Mutations in a minibinder directed at NIF3

The starting design is a 71-residue helical minibinder that lays its second helix across a largely helical face of the target, NGG1p interacting factor NIF3. The structures and binding effects described here are inferred by computation, and none is an experimental observation.

Target sequence: MPTKYVKIAVFVPEENAEAVRLALCNAGAGKREDSNYSHCTFSTKGIGRFLPEDGANPHIGTVGALEEVAEERIETICLRSLLPEVLVAMKQAHPYEEVAYDVWSLED

Starting binder sequence: DEKLEEIARLRQEIEREAERLSDSPEGRRLRRKAASYVAVFKNMERSGNTRGADEAIRAARKVLAELRAAQ

In silico complex, binder last:
Amino acid sequence: MPTKYVKIAVFVPEENAEAVRLALCNAGAGKREDSNYSHCTFSTKGIGRFLPEDGANPHIGTVGALEEVAEERIETICLRSLLPEVLVAMKQAHPYEEVAYDVWSLED
Amino acid sequence: DEKLEEIARLRQEIEREAERLSDSPEGRRLRRKAASYVAVFKNMERSGNTRGADEAIRAARKVLAELRAAQ
Repeated sequence: MPTKYVKIAVFVPEENAEAVRLALCNAGAGKREDSNYSHCTFSTKGIGRFLPEDGANPHIGTVGALEEVAEERIETICLRSLLPEVLVAMKQAHPYEEVAYDVWSLED
Repeated sequence: DEKLEEIARLRQEIEREAERLSDSPEGRRLRRKAASYVAVFKNMERSGNTRGADEAIRAARKVLAELRAAQ
């Protein structure tokens, strides 16, 4: 049976991170049902690296050149039931057409 | 809802200020940053969701100040 909560990790350029955190949390991520704290996230600063290949429409960089971007990895908890809405809100605020993110189940 | 009305006003101001930015690298960067916040505010307006409204208003005012300073 699927667990109640998932963890979301999103990779986003530093300048867009606040908006993406707001998008995630306003849609309901970052809150356990039995908690009095909302908008709970954790961020790690790092360097995102990628190589745009033929057919890409890169927001940053050019096809065929390896790019390095200062990014935040934003981690937050999310009810599985809210996941579709949370992902839509996040993607709409994210600067990239192809968003780097991962979702995994929590043991709760 | 008064908070949703304020969000709508701030969003419109952010959009106007972003349109006035030059087509310099910094202007393009700030337009993209503004677009991320505009998406957040539009989602709140469309859904009627007031969760996080105080934080959204604070963020909007900070972004707006940043856009005006870049003029």

On binder helix 2, Arg29 forms a salt bridge with target Glu15, and Arg32 packs and hydrogen-bonds against target His59. Binder Ser36, Tyr37 and Asn43 hydrogen-bond to target Asn16, Glu18 and Gln92, respectively, with Ser36 also reaching the backbone of target Ala93. Binder Ala39 rests on target Gln92 and Ala93, and Val40 on target Ala19 and Ala23. In the following loop, Asn49 and Arg51 hydrogen-bond to the backbone of target Asn26, while Lys62 of helix 3 pairs with target Glu18.

Each candidate is made from, and compared with, the parent sequence, meaning the best design up to that point. Residues belong to the binder unless identified as the target's.

1. Met44Phe produces essentially unaltered predicted binding. Met44, on helix 2, only grazes target Asn26, whereas the phenylalanine ring packs against it. Helix 3 gains packing on target Leu22 and Glu18, but Ser36 loses its hydrogen bond to target Asn16. These changes may offset one another, and the parent sequence is kept.

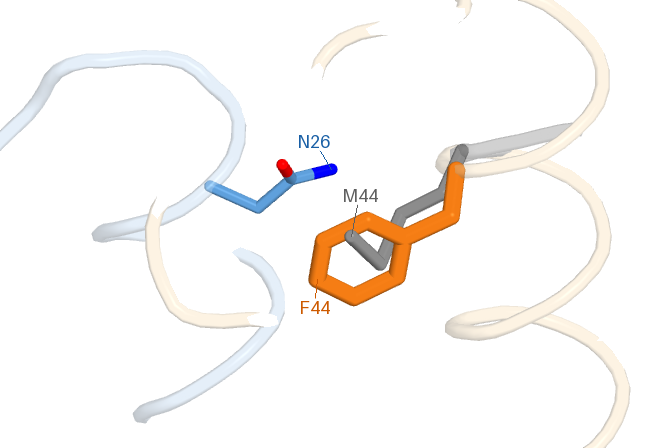
Met44Phe beside target Asn26, with the old side chain in gray, the new one in orange and the target in blue. In every panel, a dashed line is a polar contact in that particular model; the description keeps to bonds found in a majority of the models.

2. Lys33Arg + Arg51Phe is annotated as affinity-reducing in the model. Either basic residue at position 33 of helix 2 only brushes target Glu15 and Asn16. In the loop, Phe51 packs on target Ser38 and His39, giving up the arginine's packing and hydrogen bond at target Asn26. That loss is a plausible cause, although the mutations are not separated. Neither is kept.

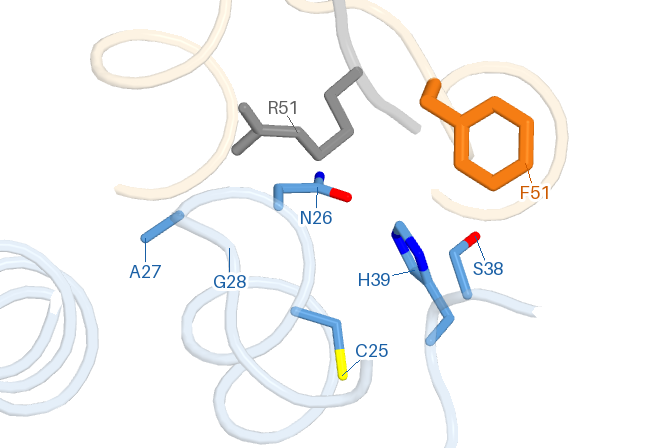
Arg51Phe with target Cys25 to Gly28, Ser38 and His39.

3. For binding to the target, Arg29His + Tyr37Phe + Asn49Asp is predicted to be harmful. His29 offers target Glu15 a hydrogen bond in place of a salt bridge and packing. Phe37 still lies on target Glu18 and Ala19 but lacks the hydroxyl that bonded to Glu18. Asp49, whose carboxylate cannot donate to a backbone carbonyl, loses the bond to target Asn26, and Ala39 leaves target Gln92. Several polar contacts weaken together, so no single mutation can be blamed. The candidate is discarded.

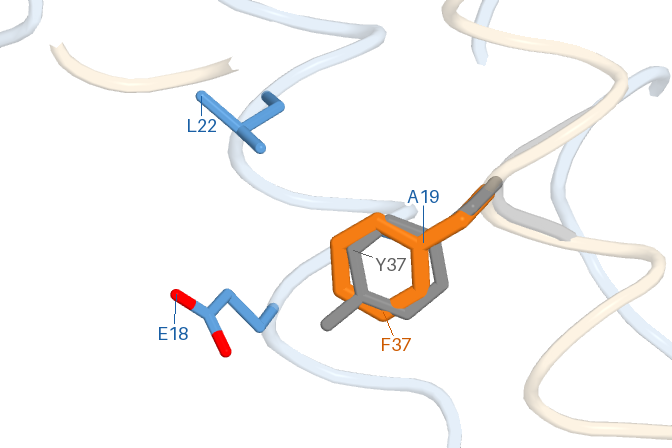
Tyr37Phe with target Glu18, Ala19 and Leu22.

4. The modelled interface with Lys62Arg is likely better than that of the parent sequence. Both side chains form a salt bridge from helix 3 to target Glu18, and Met44 now packs on target Asn26. Arginine's longer reach and planar guanidinium group may engage the carboxylate more favorably. This candidate becomes the parent sequence.

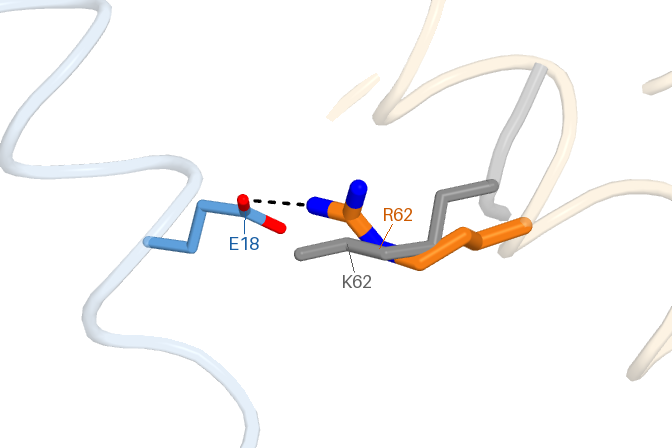
Lys62Arg beside target Glu18.

5. Applied to this binder, Arg32Gln is predicted to be severely detrimental. In the parent sequence, Arg32 extends from helix 2 to hydrogen-bond with target His59 and pack on both His59 and Pro95. The shorter, uncharged glutamine may be unable to supply that combination, but the candidate cannot be placed reliably enough to examine its contacts. Arg32 stays.

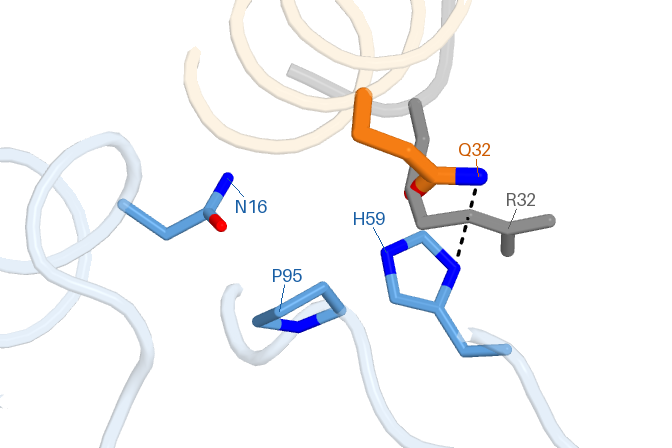
Arg32Gln with target Asn16, His59 and Pro95.

6. Arg51Leu leaves computed binding about where it was. In the current parent sequence, Arg51 packs on target His39, and leucine does the same. An aliphatic side chain appears sufficient for this contact, with no evident need for positive charge. The mutation is not adopted.

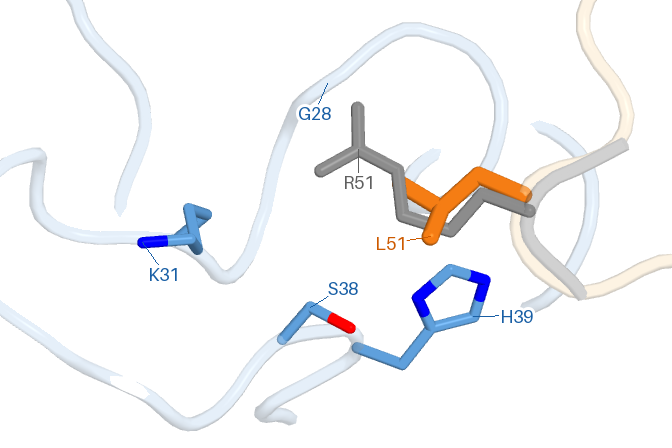
Arg51Leu with target Gly28, Lys31, Ser38 and His39.

7. The prediction for Lys33Asn + Arg62His is reduced affinity. Position 33 remains at the margin of target Glu15 and Asn16, while the short, mostly neutral His62 loses the salt bridge to target Glu18. Val40 and Met44 lose packing on target Ala19 and Asn26, respectively. Arg51 gains contacts with target Ala27 and Gly28, and Glu55 pairs with target Arg21, but these apparently do not compensate. The parent sequence stands.

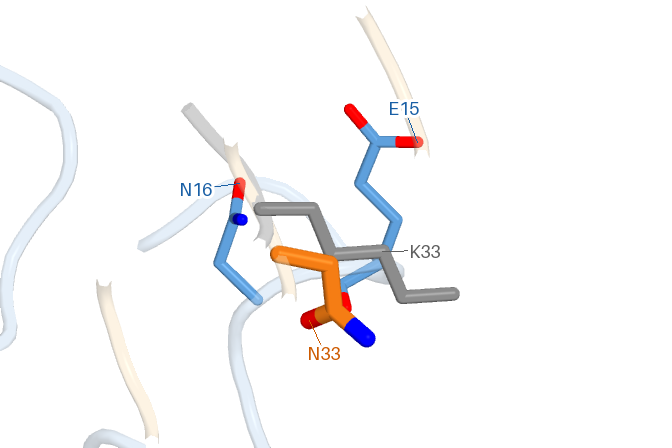
Lys33Asn beside target Glu15 and Asn16.

8. For modelled binding, Arg32Glu is very harmful. It puts a shorter, negatively charged side chain where arginine meets target His59 and Pro95, and no dependable binding arrangement emerges. Since neutral glutamine also fares very poorly, losing the arginine's contacts may matter more than reversing its charge. The mutation is rejected.

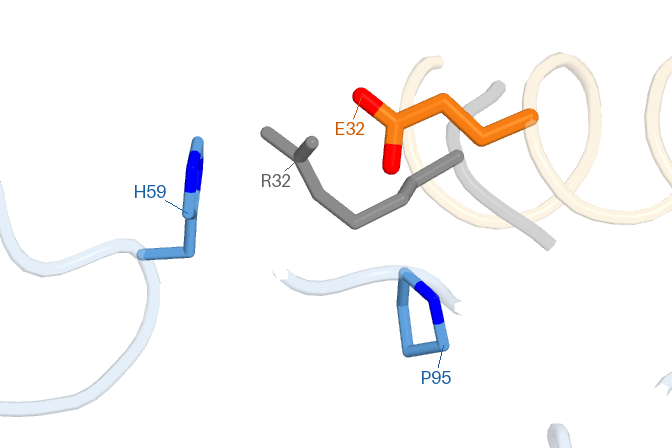
Arg32Glu laid onto the pose of the parent sequence, with target His59 and Pro95.

9. With Ser36Trp + Arg51Thr + Gly52Thr, the predicted interface is far worse than that of the parent sequence. Ser36 had packed against target Ala93 and bonded to its backbone, a close approach that probably leaves no room for an indole ring. In the loop, Arg51 had rested on target His39, with Gly52 just touching target Asn26 and His39. The candidate's placement is too uncertain to tell crowding at position 36 from an effect of the threonines. None of the mutations is kept.

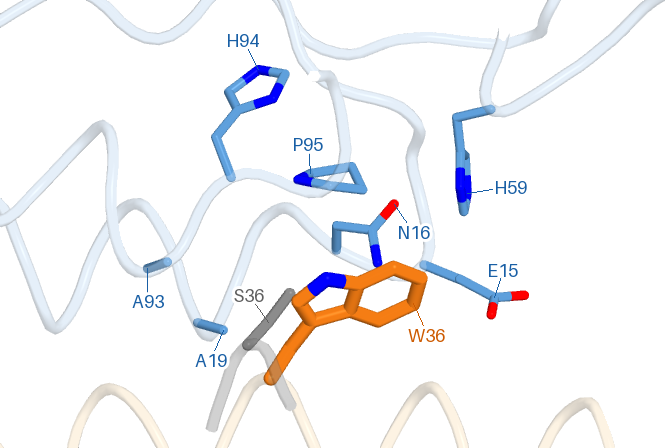
Ser36Trp among target Glu15, Asn16, Ala19, His59 and Ala93 to Pro95.

10. Arg29Lys + Ser36Gly + Ala59Val is predicted to benefit binding. Lys29 retains packing on target Glu15 without the salt bridge, and Gly36 gives up the serine's hydrogen bond, only skimming target Ala19 and Ala93. On helix 3, Val59 packs on target Leu22, which alanine hardly reached. Ala39 gains packing on target Ala93 and Arg51 on target Gly28, while Met44 withdraws from target Asn26. A closer seating of helix 2 and added hydrophobic contact could outweigh the polar losses, though the individual contributions are unknown. All three mutations enter the parent sequence.

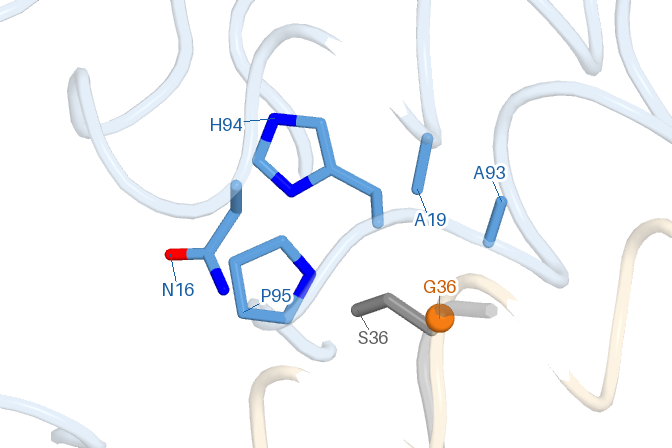
Ser36Gly with target Asn16, Ala19 and Ala93 to Pro95.

11. Gly36Val + Arg51Met + Arg62Lys produces much weaker predicted binding, with no trustworthy placement on the target. Valine adds branched bulk where glycine lay near target Ala19 and Ala93. Methionine lacks the donors of Arg51, which here bonds to the backbone of target Asn26, and Lys62 reverses an earlier favorable mutation opposite target Glu18. Crowding at position 36 would agree with the tryptophan candidate, but this remains an inference. The parent sequence is unchanged.

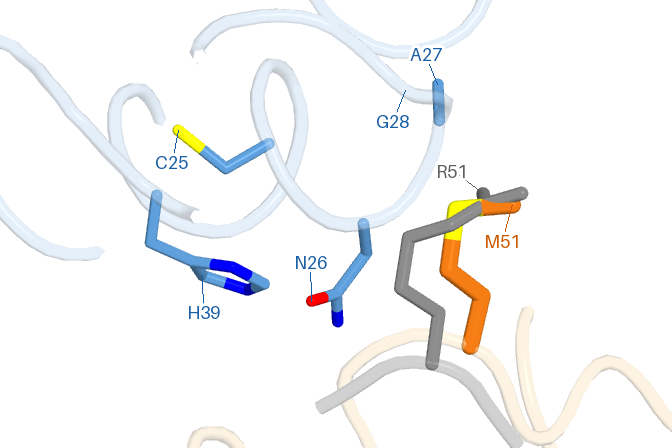
Arg51Met with target Cys25 to Gly28 and His39.

12. Met44Phe, made in the present parent sequence, is computed to be affinity-reducing. The ring again packs on target Asn26, which methionine only grazes. This time, however, Asn49 and Arg51 both lose their hydrogen bonds to the backbone of that residue, and Ala39 loses packing on target Ala93. The ring may displace the neighboring loop, showing how a mutation tolerated in one background can be costly in another. Met44 stays.

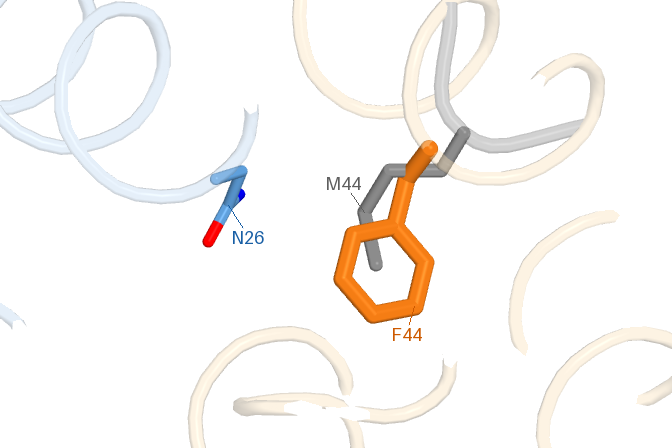
Met44Phe next to target Asn26.

13. For binding to the target, Lys29Leu + Arg32Leu + Arg51Tyr is expected to be harmful. Leu29 makes no lasting contact where lysine packed on target Glu15. Leu32 packs on target His59, as arginine does here, and also on target Pro95, suggesting that a nonpolar side chain can fill part of this role. Tyr51 lies on target Asn26 and His39 but loses the backbone hydrogen bond and the packing on target Gly28. The cost cannot be apportioned, and the candidate is set aside.

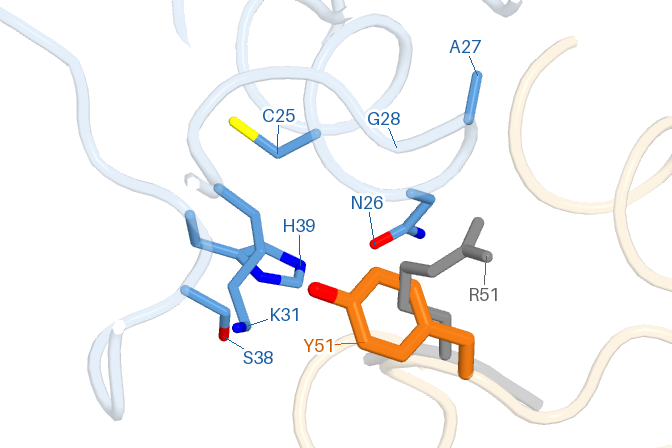
Arg51Tyr with target Cys25 to Gly28, Lys31, Ser38 and His39.

14. The computed interface with Asn49Ala is likely equivalent to that of the parent sequence. Alanine removes the loop residue's hydrogen bond to the backbone of target Asn26 and makes no persistent contact instead. The bond seems to contribute little, perhaps because Arg51 engages the same backbone. Asn49 is retained.

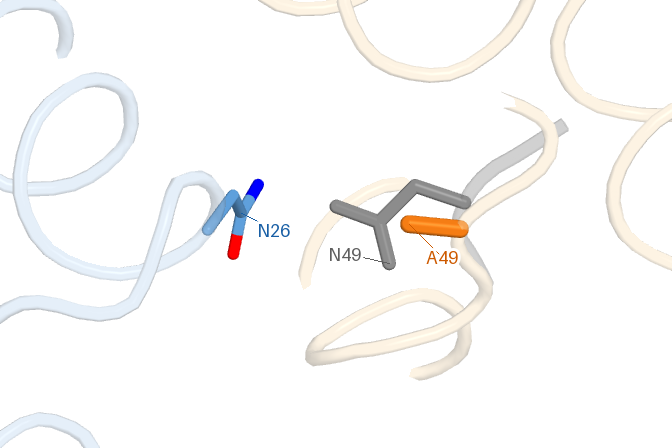
Asn49Ala near target Asn26.

15. Applied to this binder, Ala39Ile is predicted to be detrimental. Both residues pack on target Gln92 and Ala93, so the contacts alone do not explain the result. The larger, branched side chain may hold helix 2 away from a surface that a methyl group already fits. Ala39 stays.

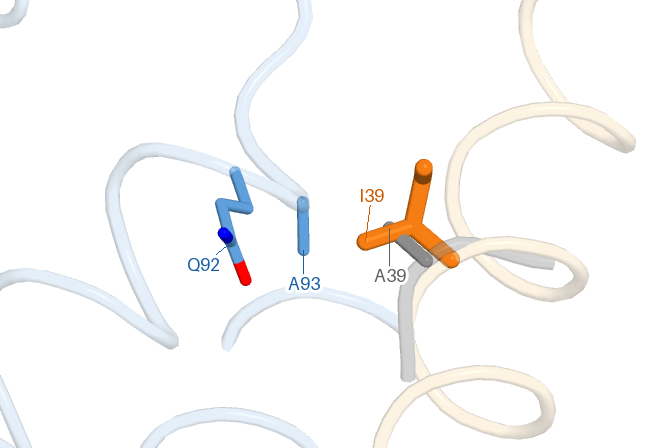
Ala39Ile against target Gln92 and Ala93.

16. Met44Gln produces weaker binding in the model. Like methionine, glutamine makes only glancing contact with target Asn26, and its amide gains no hydrogen bond. Meanwhile, Arg51 loses packing on target Asn26 and Gly28. As with phenylalanine in this background, the effect may be transmitted through the loop. The mutation is not adopted.

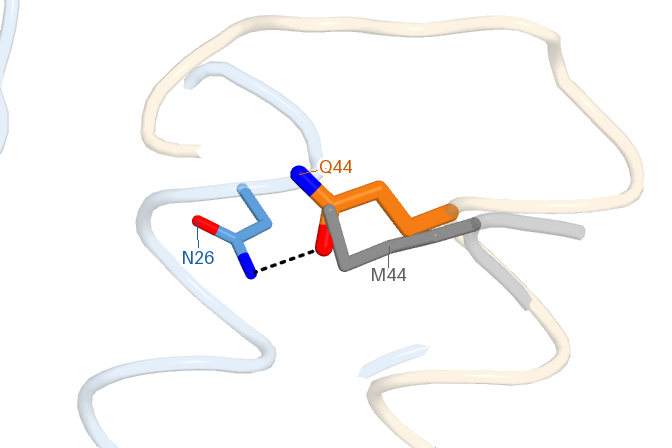
Met44Gln beside target Asn26.

17. Lys33Ile + Val40Ala + Arg62Ser is annotated as strongly affinity-reducing by prediction. Ile33 gains packing on target Glu15, but Ala40 keeps only target Ala23, losing valine's contact with target Leu22. Ser62 is too short and uncharged to pair with target Glu18. Arg51 also leaves target Asn26 and Gly28 and approaches the like-charged target Lys31. New packing by Asn43 on target Ala89 and Met44 on target Asn26 apparently cannot offset these combined losses. The parent sequence stands.

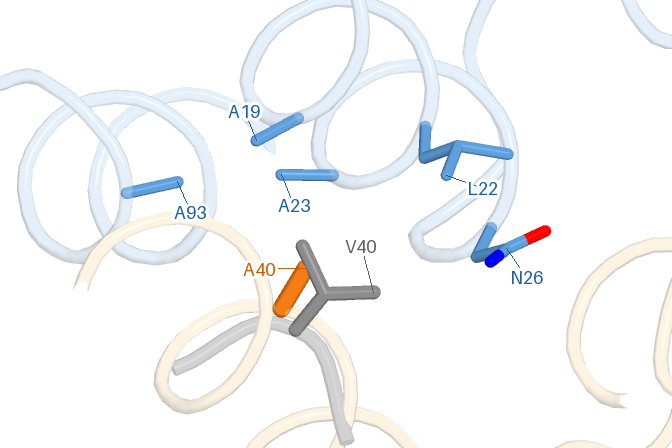
Val40Ala with target Ala19, Leu22, Ala23, Asn26 and Ala93.

18. For binding to the target, Lys29Arg + Gly52Ser is predicted to be beneficial. Arg29 restores the salt bridge to target Glu15. Where Gly52 made only slight contact, Ser52 packs on target Asn26, hydrogen-bonds to it, including through the backbones, and also bonds to target His39. Met44 and Asn49 gain contacts with target Asn26, and Arg46 bonds to target Gln92, while Ala39 loses target Ala93 and Val59 loses target Leu22. A small hydroxyl-bearing residue seems well suited to securing the loop, although the gain belongs to the pair. Both mutations are carried forward.

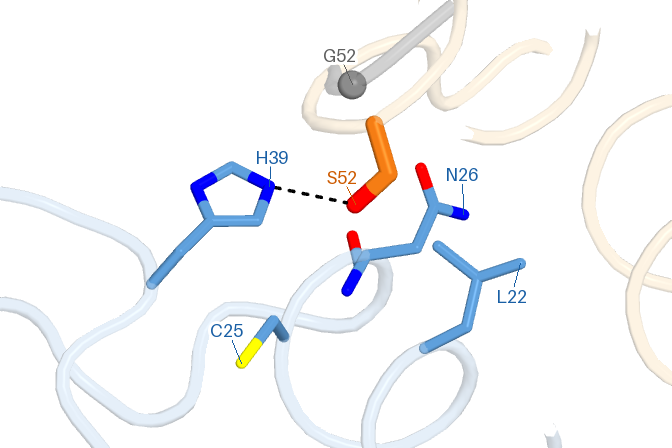
Gly52Ser with target Leu22, Cys25, Asn26 and His39.

Candidate 18 is the best design overall. It differs from the start by Ser36Gly + Gly52Ser + Ala59Val + Lys62Arg, is predicted to bind far better, and has a confidently modelled interface.

Final binder sequence: DEKLEEIARLRQEIEREAERLSDSPEGRRLRRKAAGYVAVFKNMERSGNTRSADEAIRVARRVLAELRAAQ

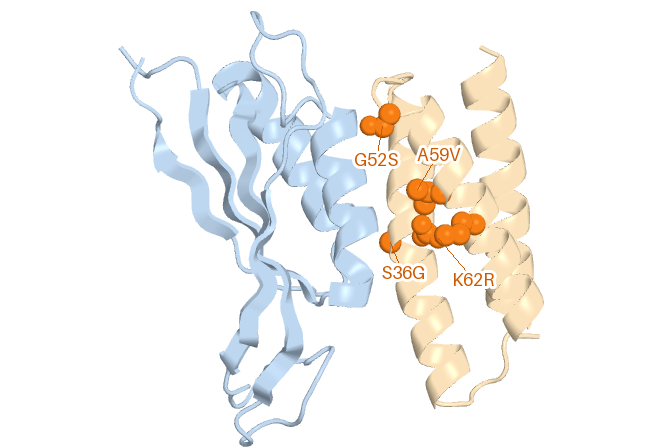
The final complex, with the target in pale blue, the binder in pale orange and side chains that differ from the start as orange spheres.

Against this target, the predictions favor long basic side chains around a compact, closely packed center. The clearest single-mutation evidence supports Arg32 against target His59, Arg62 paired with target Glu18, and alanine at position 39 against target Gln92. The best design also pairs Arg29 with target Glu15, although lysine is tolerated there. In the center, the favored combination is a very small residue at 36, Tyr37 bonding to target Glu18, Val40 covering target Ala19, Leu22 and Ala23, and valine at 59. Asn43 and Arg46 provide hydrogen bonds to target Gln92.

In the loop, the predictions favor hydrogen bonding around target Asn26 and His39 by Ser52 and Arg51, with Met44 alongside. The Asn49 side chain and the charge at 51 each appear dispensable in an earlier background. Single mutations argue against glutamine or glutamate at 32, isoleucine at 39, and phenylalanine or glutamine at 44. On the less direct evidence of combined mutations, bulk at 36, alanine at 40, aromatic rings at 51 and short side chains that abandon the salt bridge at 62 are also best avoided.